# An antibody Fv against a DUF541 domain-containing protein

The starting design is an antibody Fv whose loops sit across a helix and a neighbouring strand of a DUF541 domain-containing protein from Microbacteriaceae. All structures and binding effects described here are computed, not measured.

Target sequence: MTKVVGTLRSTETQDSEGSGDNISEARQAAIAALNLDGFELQQVNTVTSKATGETTIKARARSTATKPLEASGANYSAALESYRASVLEGWQSQNLREVRE

Starting design: VH: QVQLVESGGGVVRPGRSLRLSCAASGFTFSDSEMNWVRQAPGKGLEWVAYIRSRRNKKYYRDSVKGRFTISRDDSKNTLYLQMNSLRTEDTAVYYCARDNAPDGSGDGWDDAGLVWGLGTTVTVSS VL: DIVMTQSPLSLSVTPGEPASISCRSSQSVKVVNGISFLDWYLQKPGHSPQLLIYLNSFRASGVPDRFSGSGSGTEYTLKISRVEAEDVGVYYCMQEGPNSLTFGQGTKLEIK

Backbone model:
Amino acid sequence: MTKVVGTLRSTETQDSEGSGDNISEARQAAIAALNLDGFELQQVNTVTSKATGETTIKARARSTATKPLEASGANYSAALESYRASVLEGWQSQNLREVRE
Amino acid sequence: QVQLVESGGGVVRPGRSLRLSCAASGFTFSDSEMNWVRQAPGKGLEWVAYIRSRRNKKYYRDSVKGRFTISRDDSKNTLYLQMNSLRTEDTAVYYCARDNAPDGSGDGWDDAGLVWGLGTTVTVSS
Amino acid sequence: DIVMTQSPLSLSVTPGEPASISCRSSQSVKVVNGISFLDWYLQKPGHSPQLLIYLNSFRASGVPDRFSGSGSGTEYTLKISRVEAEDVGVYYCMQEGPNSLTFGQGTKLEIK
């Protein structure tokens, strides 16, 4: 009997926008508009202003939610196949390893 | 591809003037905040001046205030530094540096932070 | 009036070994929603500076994952997990003030 373990991390994201007189103010506004309770900042990006010349910055935060995941099988290949089948939509597997017994 | 190319450096005597230019391409210059940063031989980086987009507000380090003027011409995508009453302590490589601005042609996810030009050398000596 | 103080001012590292560079500010760096506005730059010999880390912990495009930044308040650290020959140069921290930028004095990294 072979066992594999890992951690699922939610792929849920939160997006925001900020505007300002310059890039610095817009960046600050975009970051300030995020709710980082249960989320961590993932990306900050500058978006070309439209023909009007307005500066807009977008920010993205990713959920910090995690869940443990484990699976077993007759051998490593079977355990891994079972593990992969158990990964929920909206979650990404991390730190997969075989458990030594 | 973002490019910043400085020019106008040279060797001059104290009390004289130089005008530096920074030709910009590969981004929307009029949306960018622009800086001059200098580096004396064998020394670290020293911020000199900054000009905001749109409002055209200007800020200077104290040691150059009243002698240096930062300016921009958005129609020519060019940043300038007019340096008057030059002193030996103004001897440095002068870099043009932009605060991150969006590239309207790309994916839209750009790094924040400064992008630097190649530098132009100013030597003030008798 | 914020002063950025780096330590060490120079270090010599055997290839493959880790390196750690500290940056301390005389007062808190600008923080918005818990995010510190603190950058790291590398100036390779004979070249202009290049961005490594922005907003304290984000690697710039093309920067290898062996570089990482961390810290908060007045104390920040750049770590290189395994130093390579191409990492030689002078490292600067930088903070953005309301009307000015401030660099640390630089940390020279050399290979033994």

Numbering is sequential along each chain. Light Val32, Asn33, Ile35, Phe37 and Leu55 surround Ile31 of the target helix. Heavy Pro102 and Trp109 lie against the strand, while heavy Arg52, Arg55 and Asp99 form salt bridges with target Glu25, Asp21 and Arg27, respectively.

Each variant is made from the baseline, the best design so far, and compared with it.

## CDR-H3 and the first loop of each chain

How do heavy Pro102Phe and Trp109Asn together affect binding? The variant probably underperforms the baseline. Heavy Pro102 rests on target Thr46, and heavy Trp109 spreads over target Gln43, Val44, Lys58, Ala59 and Arg60. The variant cannot be placed reliably, so its contacts are unknown. Asparagine may cover too little of that surface, or phenylalanine may reshape the loop.

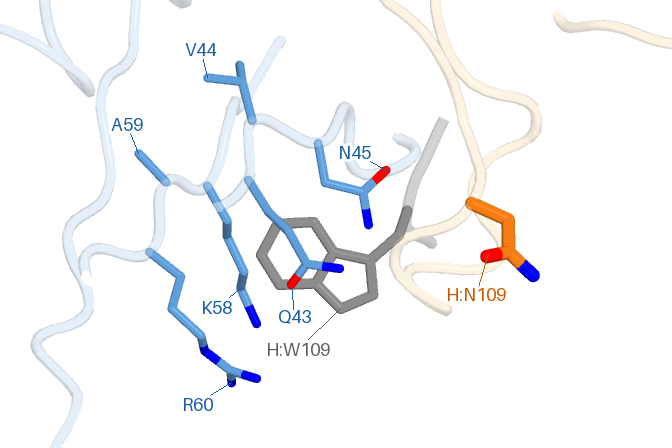
Heavy Trp109Asn laid onto the baseline pose, with the old side chain gray, the new one orange and target residues, including Gln43, Val44 and Arg60, blue. The close-ups each come from a single predicted structure, whose polar contacts are dashed; the description keeps to bonds found in a majority of the models.

Would heavy Asp31Tyr with light Ile35Trp make a stronger or a weaker candidate? Weaker, the prediction suggests. In the baseline, heavy Asp31 hydrogen-bonds to target Ser49, and light Ile35 fits against target Ile31 and Leu41. No dependable pose emerges for the variant. Both changes introduce large rings, so crowding or loss of the hydrogen bond could be responsible.

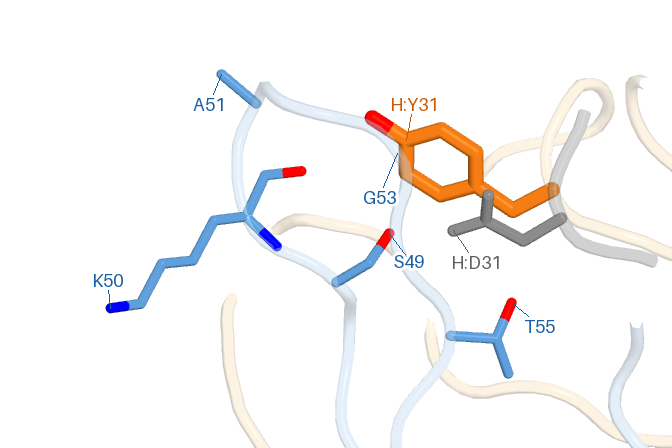
Heavy Asp31Tyr laid onto the baseline pose, near target Ser49, Lys50 and Ala51.

Is heavy Ser32Asp with light Val32Ala good or bad news for binding? Bad news: predicted binding suffers. Heavy Ser32 has no lasting target contact, whereas light Val32 lies against target Gln28, Ile31 and Ala32. How the variant sits is uncertain. Alanine would offer the helix less nonpolar surface, though the new heavy-chain charge may also matter.

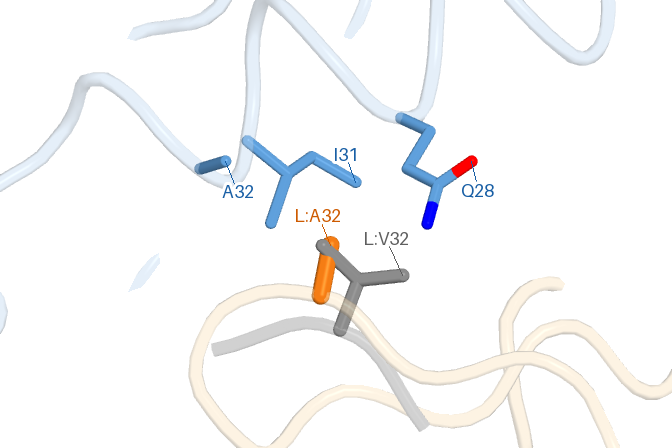
Light Val32Ala beside target Gln28, Ile31 and Ala32.

Would the heavy Ala101Gly variant bind less well than the baseline? No, it is expected to bind about as well. The alanine only grazes target Thr46, and the glycine only grazes target Ile23 and Arg27. The methyl group seems to contribute little, and the starting design remains the baseline.

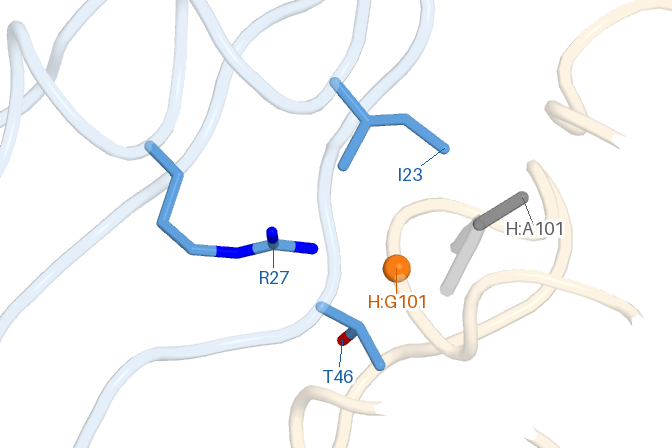
Heavy Ala101Gly with target Ile23, Arg27 and Thr46.

## The light chain around target Leu41

Assuming the light Phe58Leu variant were built, would it beat the baseline? Most likely yes, by prediction, and it becomes the baseline. Leucine lies against target Leu41 and Gln42 just as phenylalanine does, and light Ile35 now also reaches target Leu36. The smaller nonpolar side chain may let the light loops settle more closely onto this hydrophobic patch.

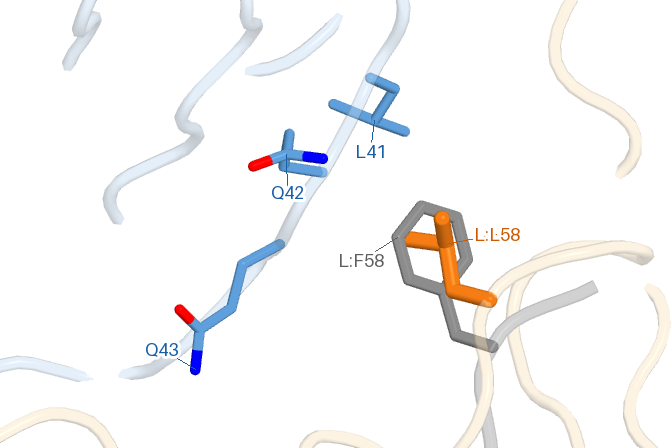
Light Phe58Leu beside target Leu41, Gln42 and Gln43.

If light Ile35Asn were adopted, would it be worth keeping? No, modelled binding declines with it. The isoleucine nestles among target Ile31, Leu36 and Leu41, and the variant has no trustworthy pose. A polar amide probably suits these hydrocarbon side chains poorly. Together with the earlier variant carrying tryptophan here, this suggests that both size and nonpolar character matter.

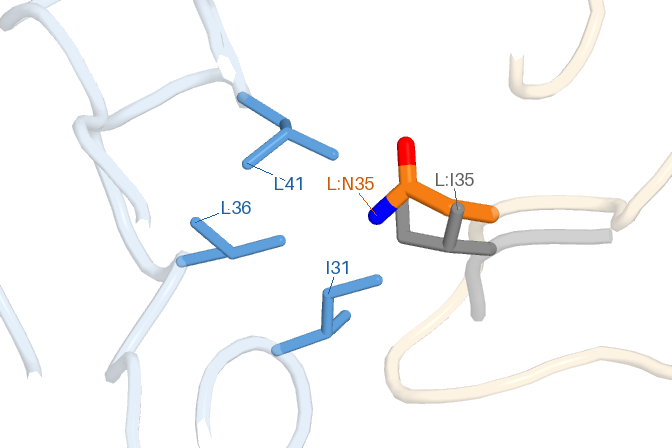
Light Ile35Asn with target Ile31, Leu36 and Leu41.

## CDR-H3 and the loops along the target helix

How does heavy Gly108Glu with light Asn99Tyr compare with the baseline? It is predicted to outperform it, and both changes carry forward. Neither residue at heavy 108 holds a steady target contact in this comparison. Light Asn99 has none either, while the tyrosine brushes target Asp21, Asn22 and Glu25. Elsewhere, heavy Arg52 gains a hydrogen bond to the backbone of target Asp21, and light Lys30 gains one to target Gln28. The benefit may be indirect and cannot be assigned to either change.

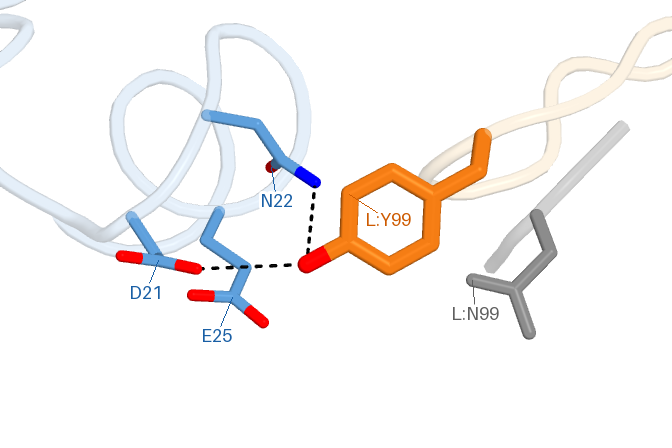
Light Asn99Tyr near target Asp21, Asn22 and Glu25, with the old binder laid onto the new pose.

Would heavy Pro102Gly with light Lys30Ile be a stronger or a weaker candidate? Stronger, as computed, and the pair joins the baseline. The proline rests on target Thr46 and Val47, whereas glycine hardly reaches Thr46. The isoleucine stays against target Gln28 but lacks the lysine's hydrogen bond to it. These reduced contacts do not explain the gain, although a more flexible heavy loop is one possibility.

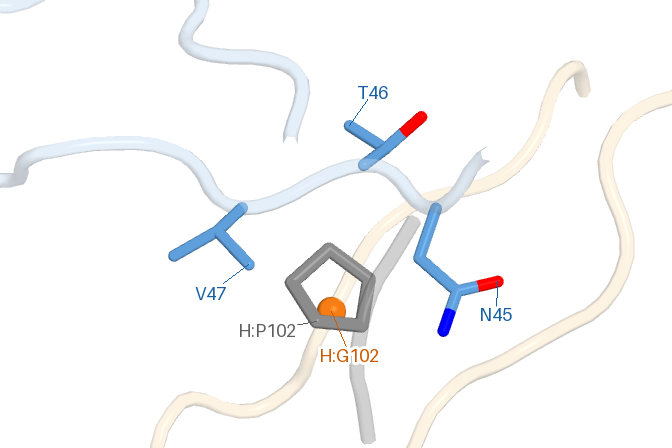
Heavy Pro102Gly beside target Asn45, Thr46 and Val47.

Is heavy Arg55Thr with light Asn33Pro good or bad news? Bad news: predicted binding falls sharply. Heavy Arg55 forms a salt bridge with target Asp21. Light Asn33 hydrogen-bonds to the backbone of target Ile31 and Leu34 and lies against target Ile31 and Leu36. The variant's placement is unresolved, but threonine has no charge, and proline cannot donate hydrogen bonds and restricts the loop. Either change could account for the drop.

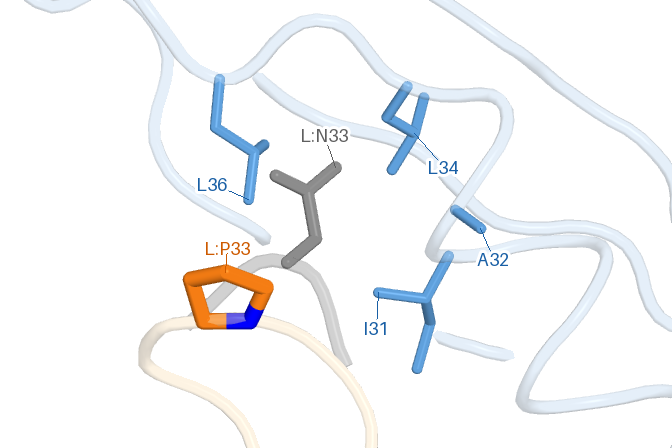
Light Asn33Pro with target Ile31, Ala32, Leu34 and Leu36.

## The heavy chain between target helix and strand

Would a variant with heavy Glu33Ser and Asp110Leu bind less well than the baseline? Yes, far less well, according to the prediction. Heavy Glu33 presses against target Asn22 and Ile23 and hydrogen-bonds to the latter's backbone, while serine scarcely meets Ile23. The backbone of heavy Asp110 hydrogen-bonds to target Asn45, but leucine only skims target Val44 and Asn45. Loosening the hold on helix and strand at once plausibly explains the large loss.

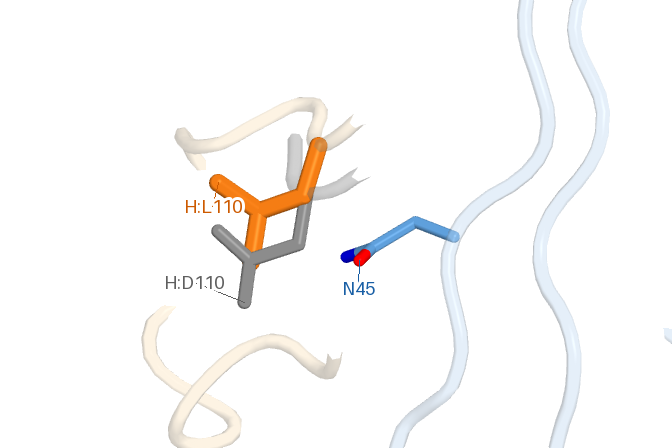
Heavy Asp110Leu beside target Asn45.

If the heavy Ala112Gly variant were built, would it beat the baseline? Probably not; the two are modelled as even, so alanine stays. Both residues make only glancing contact with target Arg27 and Val44. Heavy Arg54 also loses its contact with target Gly53, at no evident cost.

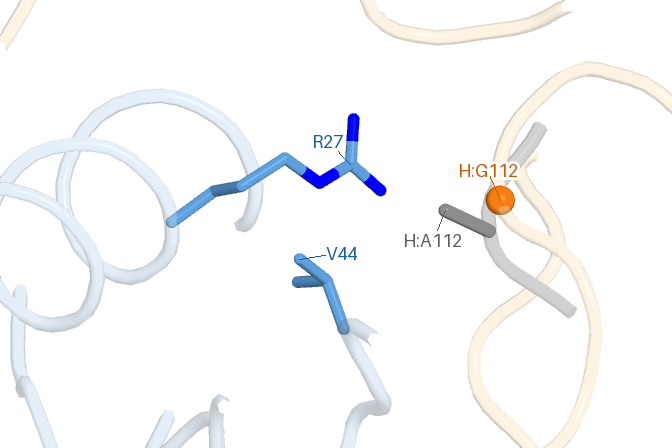
Heavy Ala112Gly with target Arg27 and Val44.

Would heavy Arg52Ser with Asp99Thr be worth keeping? Not especially; predicted binding barely changes, and the baseline stands. Serine gives up the arginine's contacts with target Asp21 and Asn22, including the backbone hydrogen bond. Threonine stays against target Ile23 but loses the aspartate's salt bridge to target Arg27. Heavy Ala101 gains contact with target Ile23, while heavy Asn100 loses a backbone hydrogen bond to target Thr46. The lost polar contacts may be worth little, or the new packing may offset them.

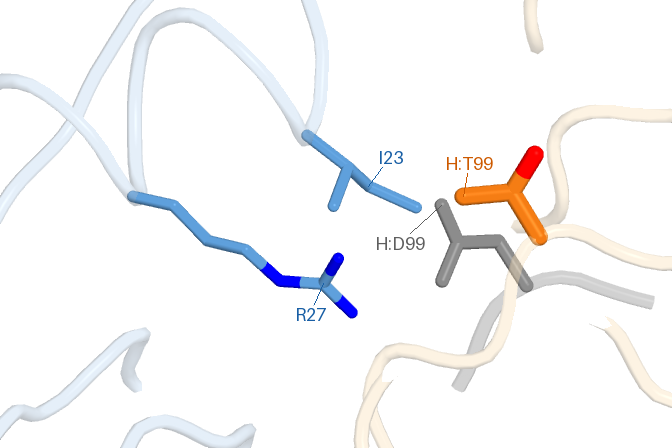
Heavy Asp99Thr beside target Ile23 and Arg27.

How does heavy Ala101Val affect binding? It probably matches the baseline, and it is not carried forward. Valine rests against target Thr46, which alanine only grazes. Since glycine, alanine and valine all fare alike, this position appears to tolerate small side chains without gaining much from them.

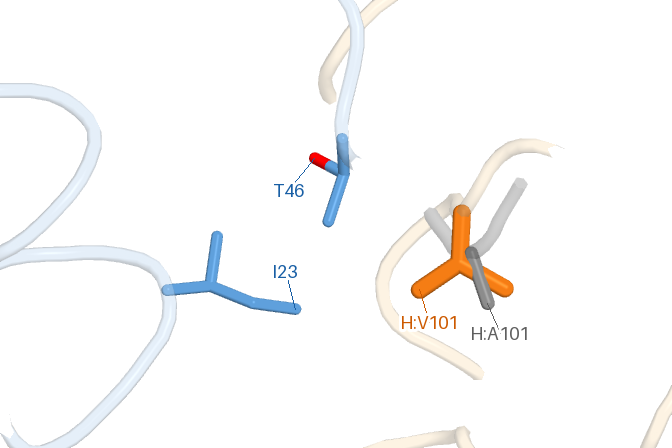
Heavy Ala101Val with target Ile23 and Thr46.

Would heavy Arg52Tyr, Asp107Tyr and Ala112Tyr together make a stronger or a weaker candidate? Stronger, by prediction, and all three enter the baseline. Heavy Tyr52 keeps contact with target Asn22 but lets go of target Asp21. Heavy Tyr107 lies against target Lys50, where aspartate has no steady contact. Heavy Tyr112 turns alanine's faint touch on target Arg27 and Val44 into packing, while light Leu55 loses contact with that arginine. Aromatic rings suit the long side chains of lysine and arginine, which may explain the gain, but no single change is isolated.

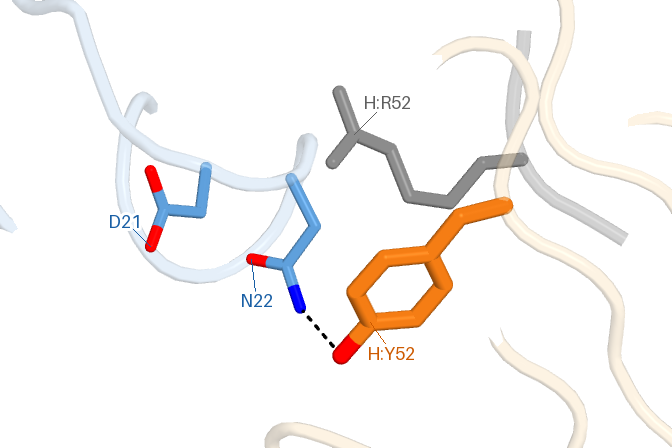
Heavy Arg52Tyr beside target Asp21 and Asn22.

Is heavy Tyr52Arg with Tyr112Glu good or bad news for binding? Bad news: computed binding declines. The restored arginine keeps contact with target Asn22 and regains target Asp21, including the backbone hydrogen bond. The glutamate stays against target Val44, hydrogen-bonds to the side chain and backbone of target Thr46, and replaces the ring's packing on target Arg27 with a salt bridge. Light Leu55 again meets that arginine, but heavy Asp99 loses its bridge to it. The added polar contacts may not repay the cost of burying a charge and losing the rings.

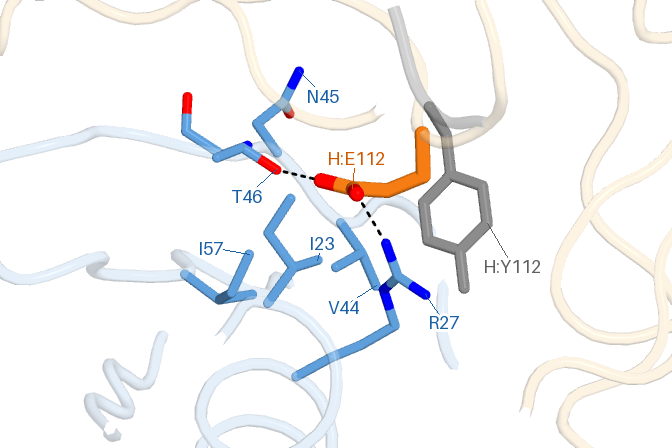
Heavy Tyr112Glu among target residues including Arg27, Val44 and Thr46.

## The whole interface

The best design overall carries heavy Arg52Tyr, Pro102Gly, Asp107Tyr, Gly108Glu and Ala112Tyr, with light Lys30Ile, Phe58Leu and Asn99Tyr. It is predicted to bind far better than the starting design, with moderate confidence in the modelled interface.

Final design: VH: QVQLVESGGGVVRPGRSLRLSCAASGFTFSDSEMNWVRQAPGKGLEWVAYIYSRRNKKYYRDSVKGRFTISRDDSKNTLYLQMNSLRTEDTAVYYCARDNAGDGSGYEWDDYGLVWGLGTTVTVSS VL: DIVMTQSPLSLSVTPGEPASISCRSSQSVIVVNGISFLDWYLQKPGHSPQLLIYLNSLRASGVPDRFSGSGSGTEYTLKISRVEAEDVGVYYCMQEGPYSLTFGQGTKLEIK

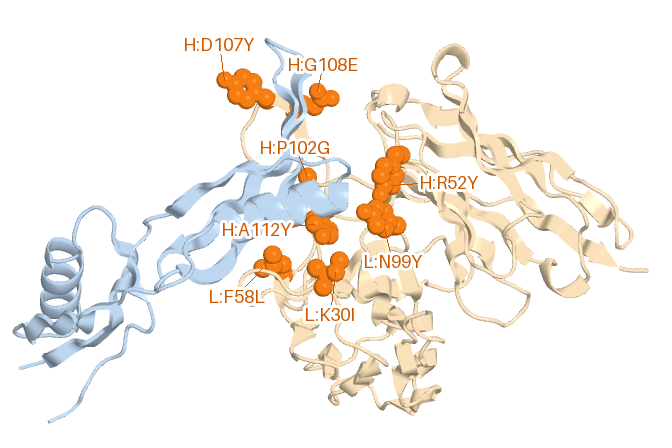
The final complex, with the target pale blue, the binder pale orange and side chains that differ from the start as orange spheres.

The predictions favor medium-sized nonpolar side chains over target Ile31, Leu36 and Leu41. Light Ile35 and Leu58 have the clearest support, each from a single change. Light Val32 and Phe37 add cover over the helix, and light Asn33 supplies an amide that bonds to the target backbone.

On the heavy chain, they favor keeping Glu33 against the backbone of target Ile23, Arg55 opposite target Asp21, and Asp110 in CDR-H3. They also favor tyrosines at heavy 52, 107 and 112, against target Asn22, Lys50, Arg27 and Val44. All of this rests on combined changes. Heavy 101 accepts several small residues.

The predictions argue against asparagine at light 35. With less certainty, because the changes come in pairs, they also disfavor tryptophan there, alanine at light 32, proline at light 33, asparagine at heavy 109 and glutamate in place of heavy Tyr112. Extra hydrogen bonds alone do not ensure better predicted binding to this target.